Mutational analysis of an antibody Fv designed against a molybdopterin synthase sulfur carrier subunit

The starting design was an antibody Fv modelled with its CDR-H2 and light-chain loops against the sulfur carrier subunit of molybdopterin synthase from Brockia lithotrophica.

Target sequence: MSASSVRVRLFSAVAERVGAREVEVPYREGITVGEIRSALAERYPEARDLWEVSAFAVDEAYASDEDPVSPGSLVAVIPPVSGG

Starting design: VH: DVQLQESGPSLVKPSQTLSLTCSVTGDSVDKNIWSWIRKFPGNRLEYMGFVNEDGLKIYNPSLKSRISITRDTSKNQYYLDLNSVTTEDTATYYCANGNRLYWGQGTLVTVSA VL: DIVLTQSPATLSVTPGNSVSLSCRASQSVGNYLHWYQQKSHESPRLLIKYANQLHSGIPSRFSGSGSGTDFTLSINSVETEDFGMYFCQQLLYPEPTFGGGTKLEIK

Structure prediction before any mutation:
């Protein structure tokens, strides 16, 4: 059985630094937003300065690091919206 | 210059859906991020959510069960629908671009029987 | 939630004097904090970005300082057009939140 994954959409400066608009993080039962943030920071050090300051959303709602992520949920990483 | 203008009813009855339109000139709603923000009596501001250029919608979790933000690129408008309103939803509603450089004038919506 | 507490709630000042308005965050927001002005019956206007960057077109009598949890908006030599409400807003996760505001009024 293949390991499932969490789909993570990336925007703005985060997407530019990573070079992708969508990435995957390995899923495990009970995975939290904070664990996804940590996994992304470890795998994509080129955006190191952005992971801790970006908002995360799960299924169209802003989420806290303590929030669990279900299989099939879409995670979005939203860097600070002020561009200038 | 980007200009935003809210329009819609000023009075809504409890349990109904509050529906507002933001008309945008000087930029396209299919580019950038377009937000809704409301100001309650007593000056408390609440960020409600946005729609971005890809059609992604992200909402305040306190509103998730009853909010919808949509857009119509052919009319260069985006919309707020808030279902099942109560008197606690009485507020001035603003549309704003994603970096909040440009805000509409605001429209007061009163929820009253 | 990151709570922003603004003080004082009301500040009375004679035009020509200088004032400082405070915004305190419940946890560090780095420099991800904006200041807005809103006059009666007007749209909010961005004054200061990222704690201390004066927005284009804003008079130089406005300035911002601070980082982390303590932020200050300063107005040097207040003018009559400066009276109104002032809000801070943080841009860090989770969703953006705003302070309760400080009303600047004529003494």
């Amino acid at each position: 059985m293949s390991a499932s994954s969490v789909r993570v959409r990336l925007f703005s400066a985060v997407a530019e630094r990573v070079g992708a608009r969508e990435v995957e993080v390995p899923y495990r039962e009970g995975i939290t937003v904070g664990e996804i943030r940590s996994a992304l920071a470890e795998r994509y050090p080129e955006a190191r300065d952005l992971w801790e300051v970006s908002a995360f959303a799960v299924d169209e709602a802003y989420a806290s690091d303590e929030d669990p992520v279900s299989p099939g949920s879409l995670v979005a990483v939203i860097p600070p919206v002020s561009g200038g | 210059d980007v200009q935003l203008q809210e329009s819609g009813p000023s009075l809504v009855k409890p349990s109904q859906t509050l529906s507002l339109t933001c008309s945008v000139t000087g930029d396209s709603v299919d580019k950038n991020i377009w937000s809704w923000i409301r100001k309650f009596p007593g000056n408390r501001l609440e960020y409600m959510g946005f729609v971005n250029e890809d059609g992604l919608k992200i909402y305040n979790p306190s509103l998730k069960s009853r909010i919808s933000i949509t857009r119509d690129t052919s009319k260069n408008q985006y919309y707020l629908d808030l279902n099942s309103v109560t008197t606690e939803d009485t507020a001035t509603y603003y549309c704003a671009n994603g970096n909040r450089l440009y805000w509409g004038q605001g429209t007061l919506v009163t929820v009253s029987a | 939630d990151i709570v922003l507490t603004q003080s004082p709630a009301t500040l009375s000042v004679t035009p020509g004097n200088s004032v400082s308005l405070s915004c305190r965050a419940s946890q560090s927001v780095g420099n991800y904090l904006h200041w807005y002005q809103q006059k009666s019956h007007e749209s909010p206007r961005l004054l200061i970005k990222y704690a201390n960057q004066l927005h284009s077109g804003i008079p130089s009598r406005f300035s911002g300082s601070g980082s982390g949890t303590d932020f200050t908006l300063s107005i040097n030599s207040v003018e009559t057009e400066d009276f109104g409400m002032y809000f801070c807003q943080q841009l860090l996760y989770p969703e953006p939140t705003f302070g309760g505001g400080t009303k600047l009024e004529i003494k």

Heavy- and light-chain residues carry the prefixes H: and L:, and target residues have none. Numbering is sequential along each chain and follows no antibody scheme. All structures and binding effects described here were computed, and none was measured in the laboratory.

Target Tyr62 lay among H:Tyr47, H:Phe50, H:Ile58, L:Glu95 and L:Pro96. H:Tyr59 formed backbone hydrogen bonds with Glu60 and Tyr62, while H:Lys64 bonded to the backbone of Asp59. At one edge, H:Leu56 rested on Phe11 and H:Asp54 formed a salt bridge with Arg21. The light chain covered Val53, Pro80 and Ser82. Each variant was built on the best design so far, termed the current lead, and compared with it.

(1) H:Asn52→Val replaced a CDR-H2 residue that only grazed Phe11. The predicted effect was strongly negative, and the starting design was retained. The variant could not be placed on the target with confidence. So slight a contact did not explain the result, but asparagine may have supported the CDR-H2 turn in a way that nonpolar, β-branched valine could not.

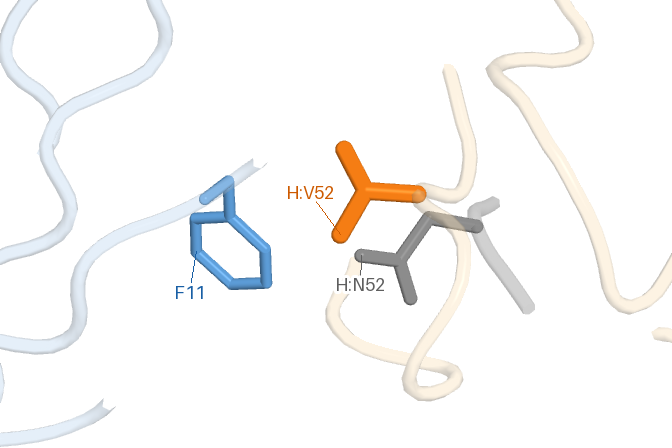
H:Asn52→Val beside Phe11, with the old side chain in gray, the new one in orange and the target in blue. Here and below, any dashes link polar atoms that lie close in one sampled model; only those that persist from model to model count as bonds in the text.

(2) L:Glu95→Leu removed the charge from a CDR-L3 side chain lying against Tyr62. Predicted binding was essentially unchanged, and the mutation was not kept. Leucine made the same contact, although the hydrogen bond from L:His34 to Ser82 disappeared. The Tyr62 ring apparently needed only an aliphatic surface here, which either residue could supply.

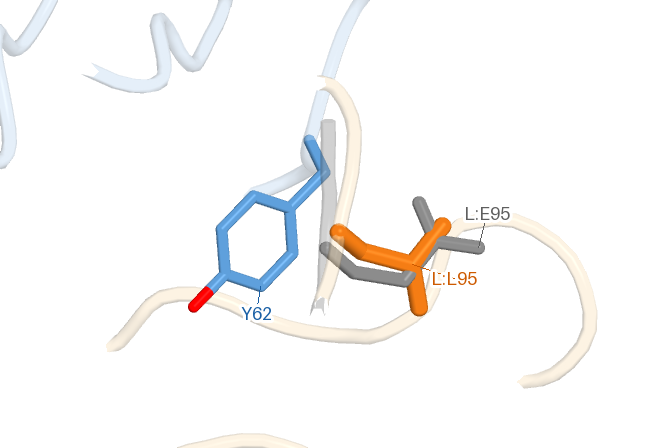
L:Glu95→Leu next to Tyr62.

(3) L:Pro94→Gly altered a CDR-L3 residue in marginal contact with Ala55, Tyr62 and Ala63. This variant came out ahead in the prediction and became the current lead. Glycine still brushed Ala55 and Tyr62 and added no interaction. Removing the proline ring may instead have freed the loop backbone to settle against the target.

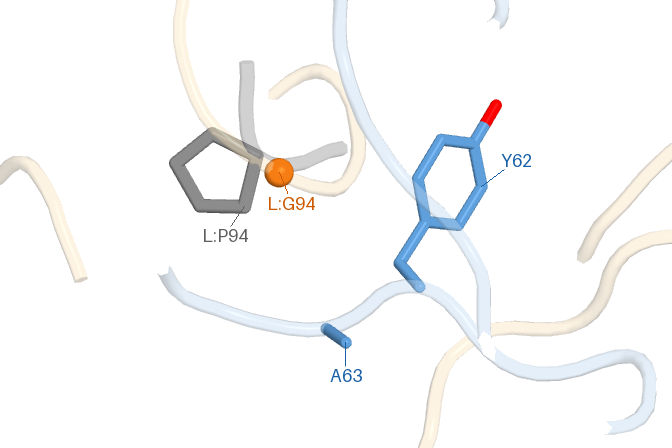
L:Pro94→Gly near Tyr62 and Ala63.

(4) H:Leu56→Ile/H:Tyr59→Pro/L:His34→Asn changed the leucine on Phe11, the tyrosine whose backbone paired with Glu60 and Tyr62, and a CDR-L1 histidine that had no stable contact in the current lead. The combination was predicted to weaken binding greatly and was discarded. No reliable binding mode emerged. Proline was a plausible culprit, since it lacks the amide hydrogen used in backbone pairing, but the mutations were not tested separately.

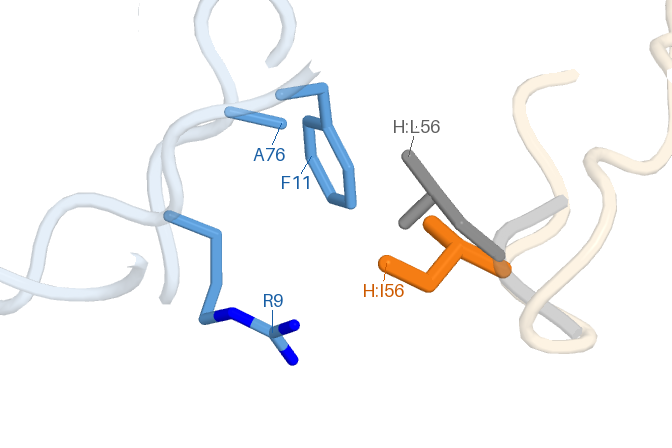
H:Leu56→Ile, overlaid on the earlier design's pose, with Arg9, Phe11 and Ala76.

(5) H:Phe50→Leu/H:Asp54→Gly/H:Lys57→Tyr involved three CDR-H2 residues. The phenylalanine had packed against Tyr62 and Ile78, the aspartate had paired with Arg21, and the lysine had skimmed Glu60. The variant was expected to be a weaker binder and was set aside. H:Leu50 contacted Phe11 instead, H:Gly54 made no lasting contact, and H:Tyr57 stayed peripheral. H:Ile58 also lost Glu60. New contacts elsewhere, including H:Asn52 with Phe11 and H:Asn99 with Val81, apparently did not offset the loss of aromatic packing and the salt bridge.

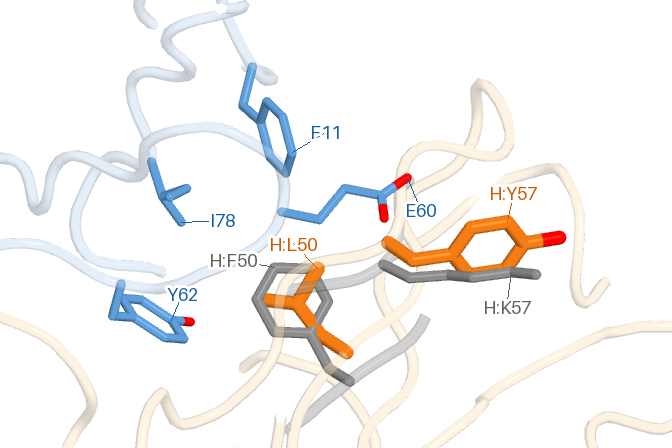
H:Phe50→Leu and H:Lys57→Tyr with Phe11, Glu60, Tyr62 and Ile78.

(6) L:Tyr93→Arg introduced a positive charge at a CDR-L3 position with no consistent target contact. The mutation was predicted to strengthen binding and joined L:Gly94 in the current lead. The arginine formed a salt bridge with Asp65 and a hydrogen bond to the backbone of Glu52. It also lay against Arg37, but the new polar interactions evidently outweighed any repulsion. Its length and multiple hydrogen-bond donors probably suited this partly acidic patch.

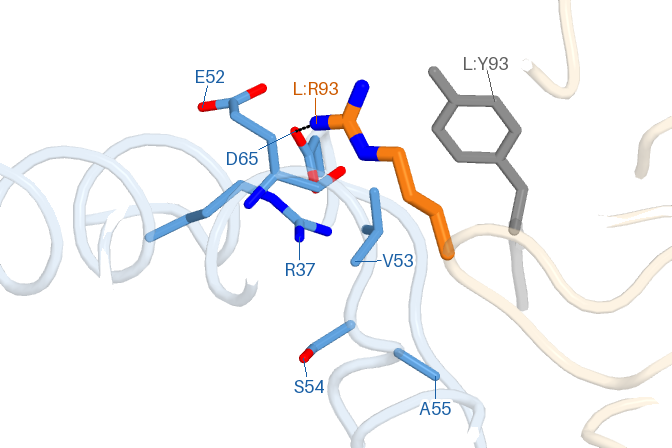
L:Tyr93→Arg among Arg37, Glu52, Val53 and Asp65.

(7) H:Leu56→Glu/L:Tyr32→Lys/L:Arg93→Leu replaced the leucine on Phe11, the CDR-L1 tyrosine spanning Val53 and Pro80, and the arginine bridging to Asp65. The variant fell behind in the prediction and was not pursued. H:Glu56 kept Phe11 and gained a salt bridge with Arg9, while H:Phe50 and H:Val58's predecessor, H:Ile58, also reached Phe11. However, L:Lys32 retained only Pro80, and L:Leu93 merely brushed Glu52. The light-chain losses probably exceeded the heavy-chain gains.

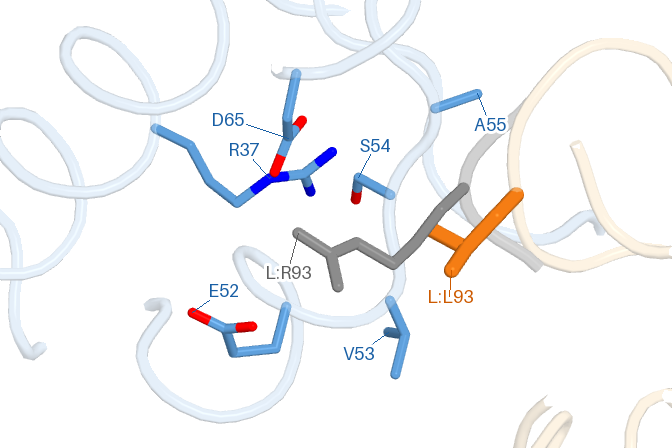
L:Arg93→Leu with Arg37, Glu52, Val53 and Asp65.

(8) H:Asn52→Lys/H:Tyr59→Ala/L:Leu91→Val changed the asparagine near Phe11, the backbone-paired tyrosine and a CDR-L3 leucine resting on Pro80. The predicted effect was negative, so the current lead stood. H:Lys52 packed against Phe11, H:Ala59 preserved the backbone bonds, L:Val91 still met Pro80, and H:Ile58 added Ala61. These contacts offered no explanation. A structural role for H:Asn52 would fit both this result and variant 1, although the other mutations may have contributed.

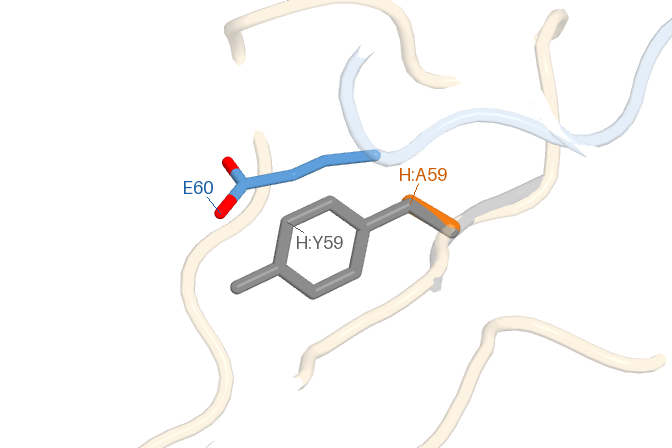
H:Tyr59→Ala beside Glu60.

(9) H:Tyr59→Asn/H:Gly98→Lys/L:Leu92→Asn altered the same tyrosine, a CDR-H3 glycine without stable target contact, and a CDR-L3 leucine on Val53. This was expected to be a much weaker binder, and it was dropped. The backbone pairing survived, H:Lys98 reached Val81, L:Asn92 remained on Val53, and L:Tyr50 bonded to the Gly83 backbone. Again the contacts did not account for the outcome. Placing polar groups against valines, or losing glycine from the short CDR-H3, may have been costly.

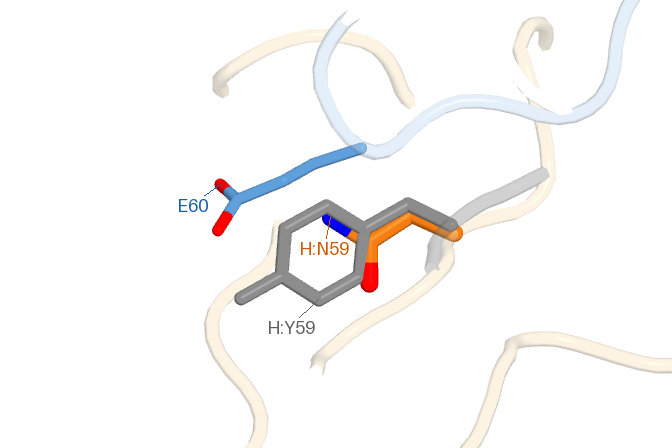
H:Tyr59→Asn beside Glu60.

(10) H:Asp54→Glu/H:Ile58→Val/L:Leu92→Tyr lengthened an aspartate that by then only skirted Phe11 and Arg21, shortened the isoleucine on Ala57, Glu60, Tyr62 and Ile78, and enlarged the leucine on Val53. The predicted effect was positive, and all three mutations entered the current lead. H:Glu54 formed salt bridges with both Arg9 and Arg21 and packed against Phe11. H:Val58 exchanged Glu60 for Ala61, L:Tyr92 stayed on Val53, and H:Leu56 gained Ala76. The longer reach of glutamate was a plausible benefit, but no mutation could be credited individually.

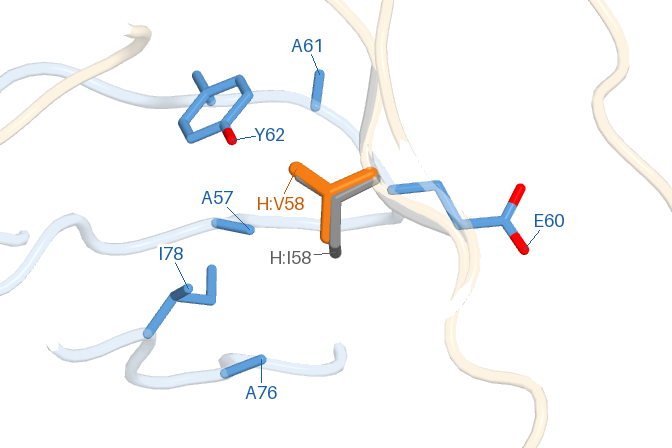
H:Ile58→Val among Ala57, Glu60, Ala61, Tyr62 and Ile78.

(11) H:Glu54→Arg/L:Tyr50→Gly/L:Arg93→Asn replaced the glutamate between Arg9 and Arg21, a CDR-L2 tyrosine lightly touching Pro80 and Val81, and the CDR-L3 arginine. In the current lead, that arginine paired with both Glu52 and Asp65 and made a backbone hydrogen bond with Val53. The variant came out far behind in the prediction and was rejected. Its position on the target was uncertain. H:Arg54 would have faced two like charges, and L:Asn93 could not form salt bridges, so charge complementarity was probably lost at both sites.

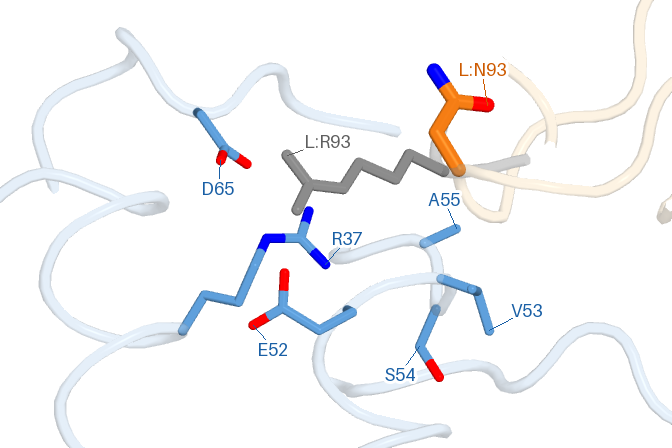
L:Arg93→Asn, overlaid on the earlier design's pose, with Arg37, Glu52, Val53 and Asp65.

(12) H:Asn99→Ser shortened a CDR-H3 residue in slight contact with Gly83. The prediction showed no appreciable difference, and the asparagine was kept. Serine made a similarly faint contact with Gly84. The target's terminal glycines probably offered little for either small polar side chain to grip.

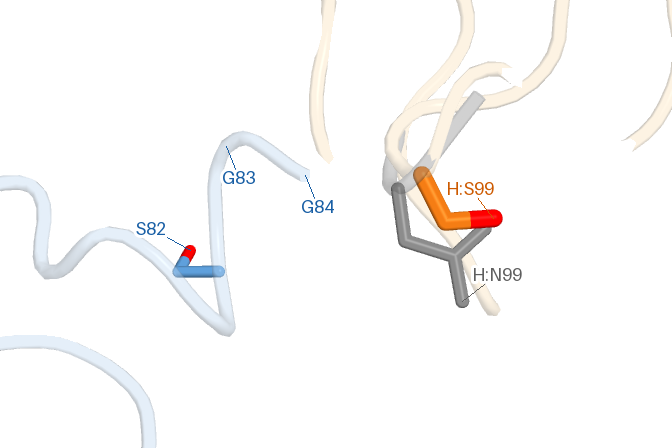
H:Asn99→Ser near Ser82, Gly83 and Gly84.

(13) L:Gly94→Tyr placed a large ring where glycine had brushed Ala55 and Tyr62. The variant was expected to bind about as well as the current lead and was not adopted. The tyrosine lay against Ser64, and L:Pro96 regained contact with Tyr62. Because bulk was tolerated, the gain in variant 3 more likely reflected removal of proline than a need for a small residue.

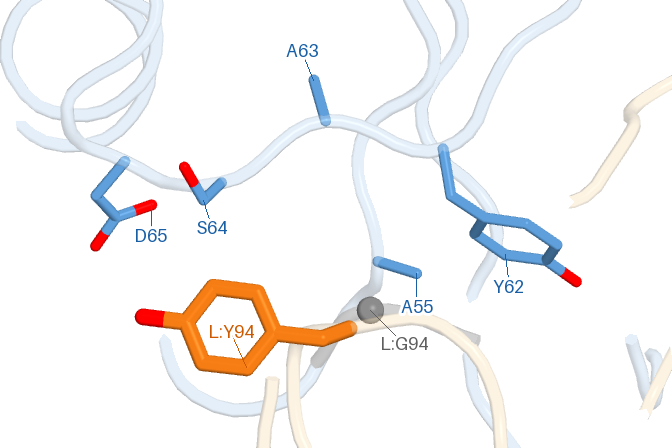
L:Gly94→Tyr with Ala55, Tyr62, Ala63 and Ser64.

(14) H:Ile33→Val/H:Glu54→Asp/H:Leu56→Arg changed a CDR-H1 isoleucine on Gly84, the glutamate bridging Arg9 and Arg21, and the leucine on Phe11 and Ala76. The predicted effect was neutral, leaving the current lead in place. H:Val33 lost its contact and H:Asp54 paired only with Arg21. H:Arg56 packed against Phe11 and, despite the like charge, Arg9. Gains elsewhere may have compensated, as H:Phe50 met Phe11, H:Pro61 met Tyr62, and H:Arg100 bonded to the Gly83 backbone.

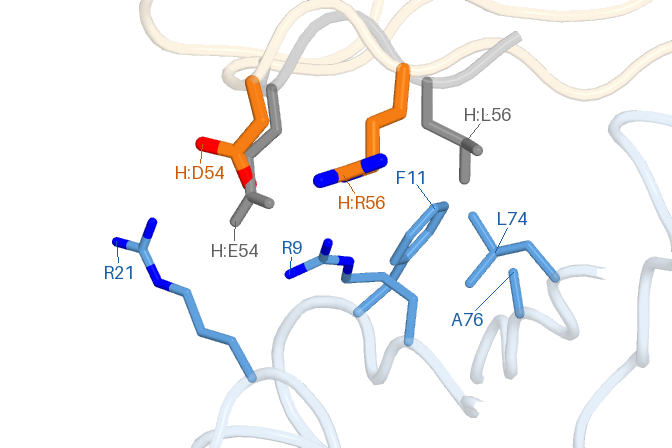
H:Leu56→Arg and H:Glu54→Asp with Arg9, Phe11, Arg21 and Ala76.

(15) H:Asn32→Asp/L:Gly30→Arg/L:Leu91→Thr altered a CDR-H1 asparagine grazing Gly83 and Gly84, a CDR-L1 glycine without stable contact, and the leucine on Pro80. The variant finished level in the prediction and was not carried forward. H:Asp32 made no steady contact, and L:Thr91 only skimmed Pro80, Val81 and Ser82, whereas L:Arg30 reached Val53. Small gains and losses may have cancelled.

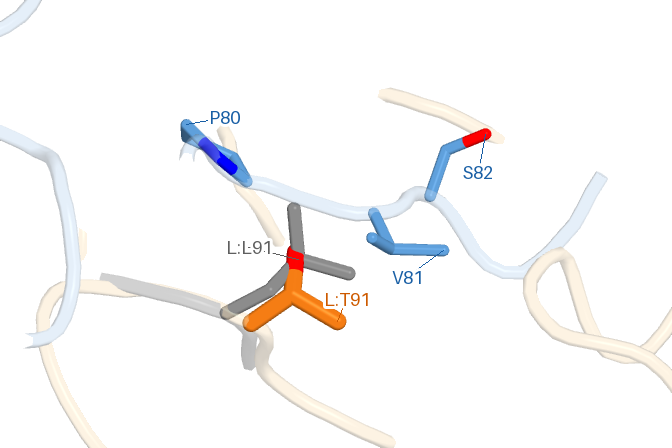
L:Leu91→Thr beside Pro80, Val81 and Ser82.

The best design overall was variant 10, which carried H:Asp54→Glu/H:Ile58→Val/L:Leu92→Tyr/L:Tyr93→Arg/L:Pro94→Gly. It was predicted to bind far more strongly than the starting design, and its interface was modelled with confidence.

Final design: VH: DVQLQESGPSLVKPSQTLSLTCSVTGDSVDKNIWSWIRKFPGNRLEYMGFVNEEGLKVYNPSLKSRISITRDTSKNQYYLDLNSVTTEDTATYYCANGNRLYWGQGTLVTVSA VL: DIVLTQSPATLSVTPGNSVSLSCRASQSVGNYLHWYQQKSHESPRLLIKYANQLHSGIPSRFSGSGSGTDFTLSINSVETEDFGMYFCQQLYRGEPTFGGGTKLEIK

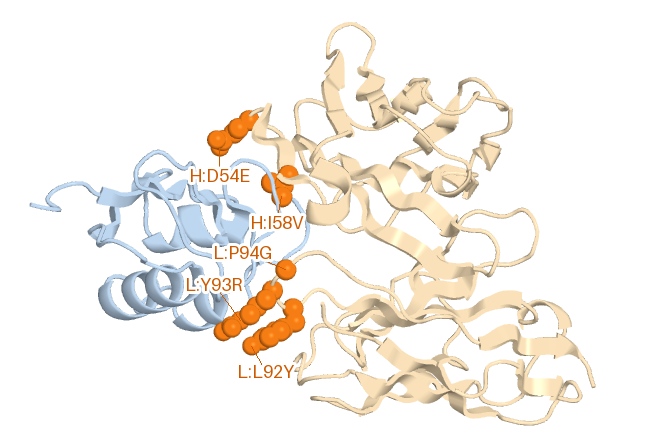
The final complex, with the target in pale blue, the binder in pale orange and the side chains that differ from the start as orange spheres.

Taken together, the predictions favored a hydrophobic core with complementary charges on either side. H:Tyr47, H:Phe50 and a branched aliphatic residue at H:58 covered the Tyr62 and Ile78 patch, beside the backbone pairing of H:Tyr59 with Glu60 and Tyr62. Aromatic or aliphatic residues at L:32, L:91 and L:92 covered Val53 and Pro80. The best-supported side-chain preference was arginine at L:93, facing Glu52 and Asp65. An acidic residue at H:54 suited Arg9 and Arg21, with glutamate reaching both. H:56, H:99, L:95 and, once proline was removed, L:94 appeared more tolerant. The predictions argued against valine at H:52 and proline at L:94. Less certainly, because these changes came only in combinations, they disfavored replacing H:Tyr59, especially with proline, shrinking H:Phe50, putting lysine at H:98, and removing or reversing the charge at H:54.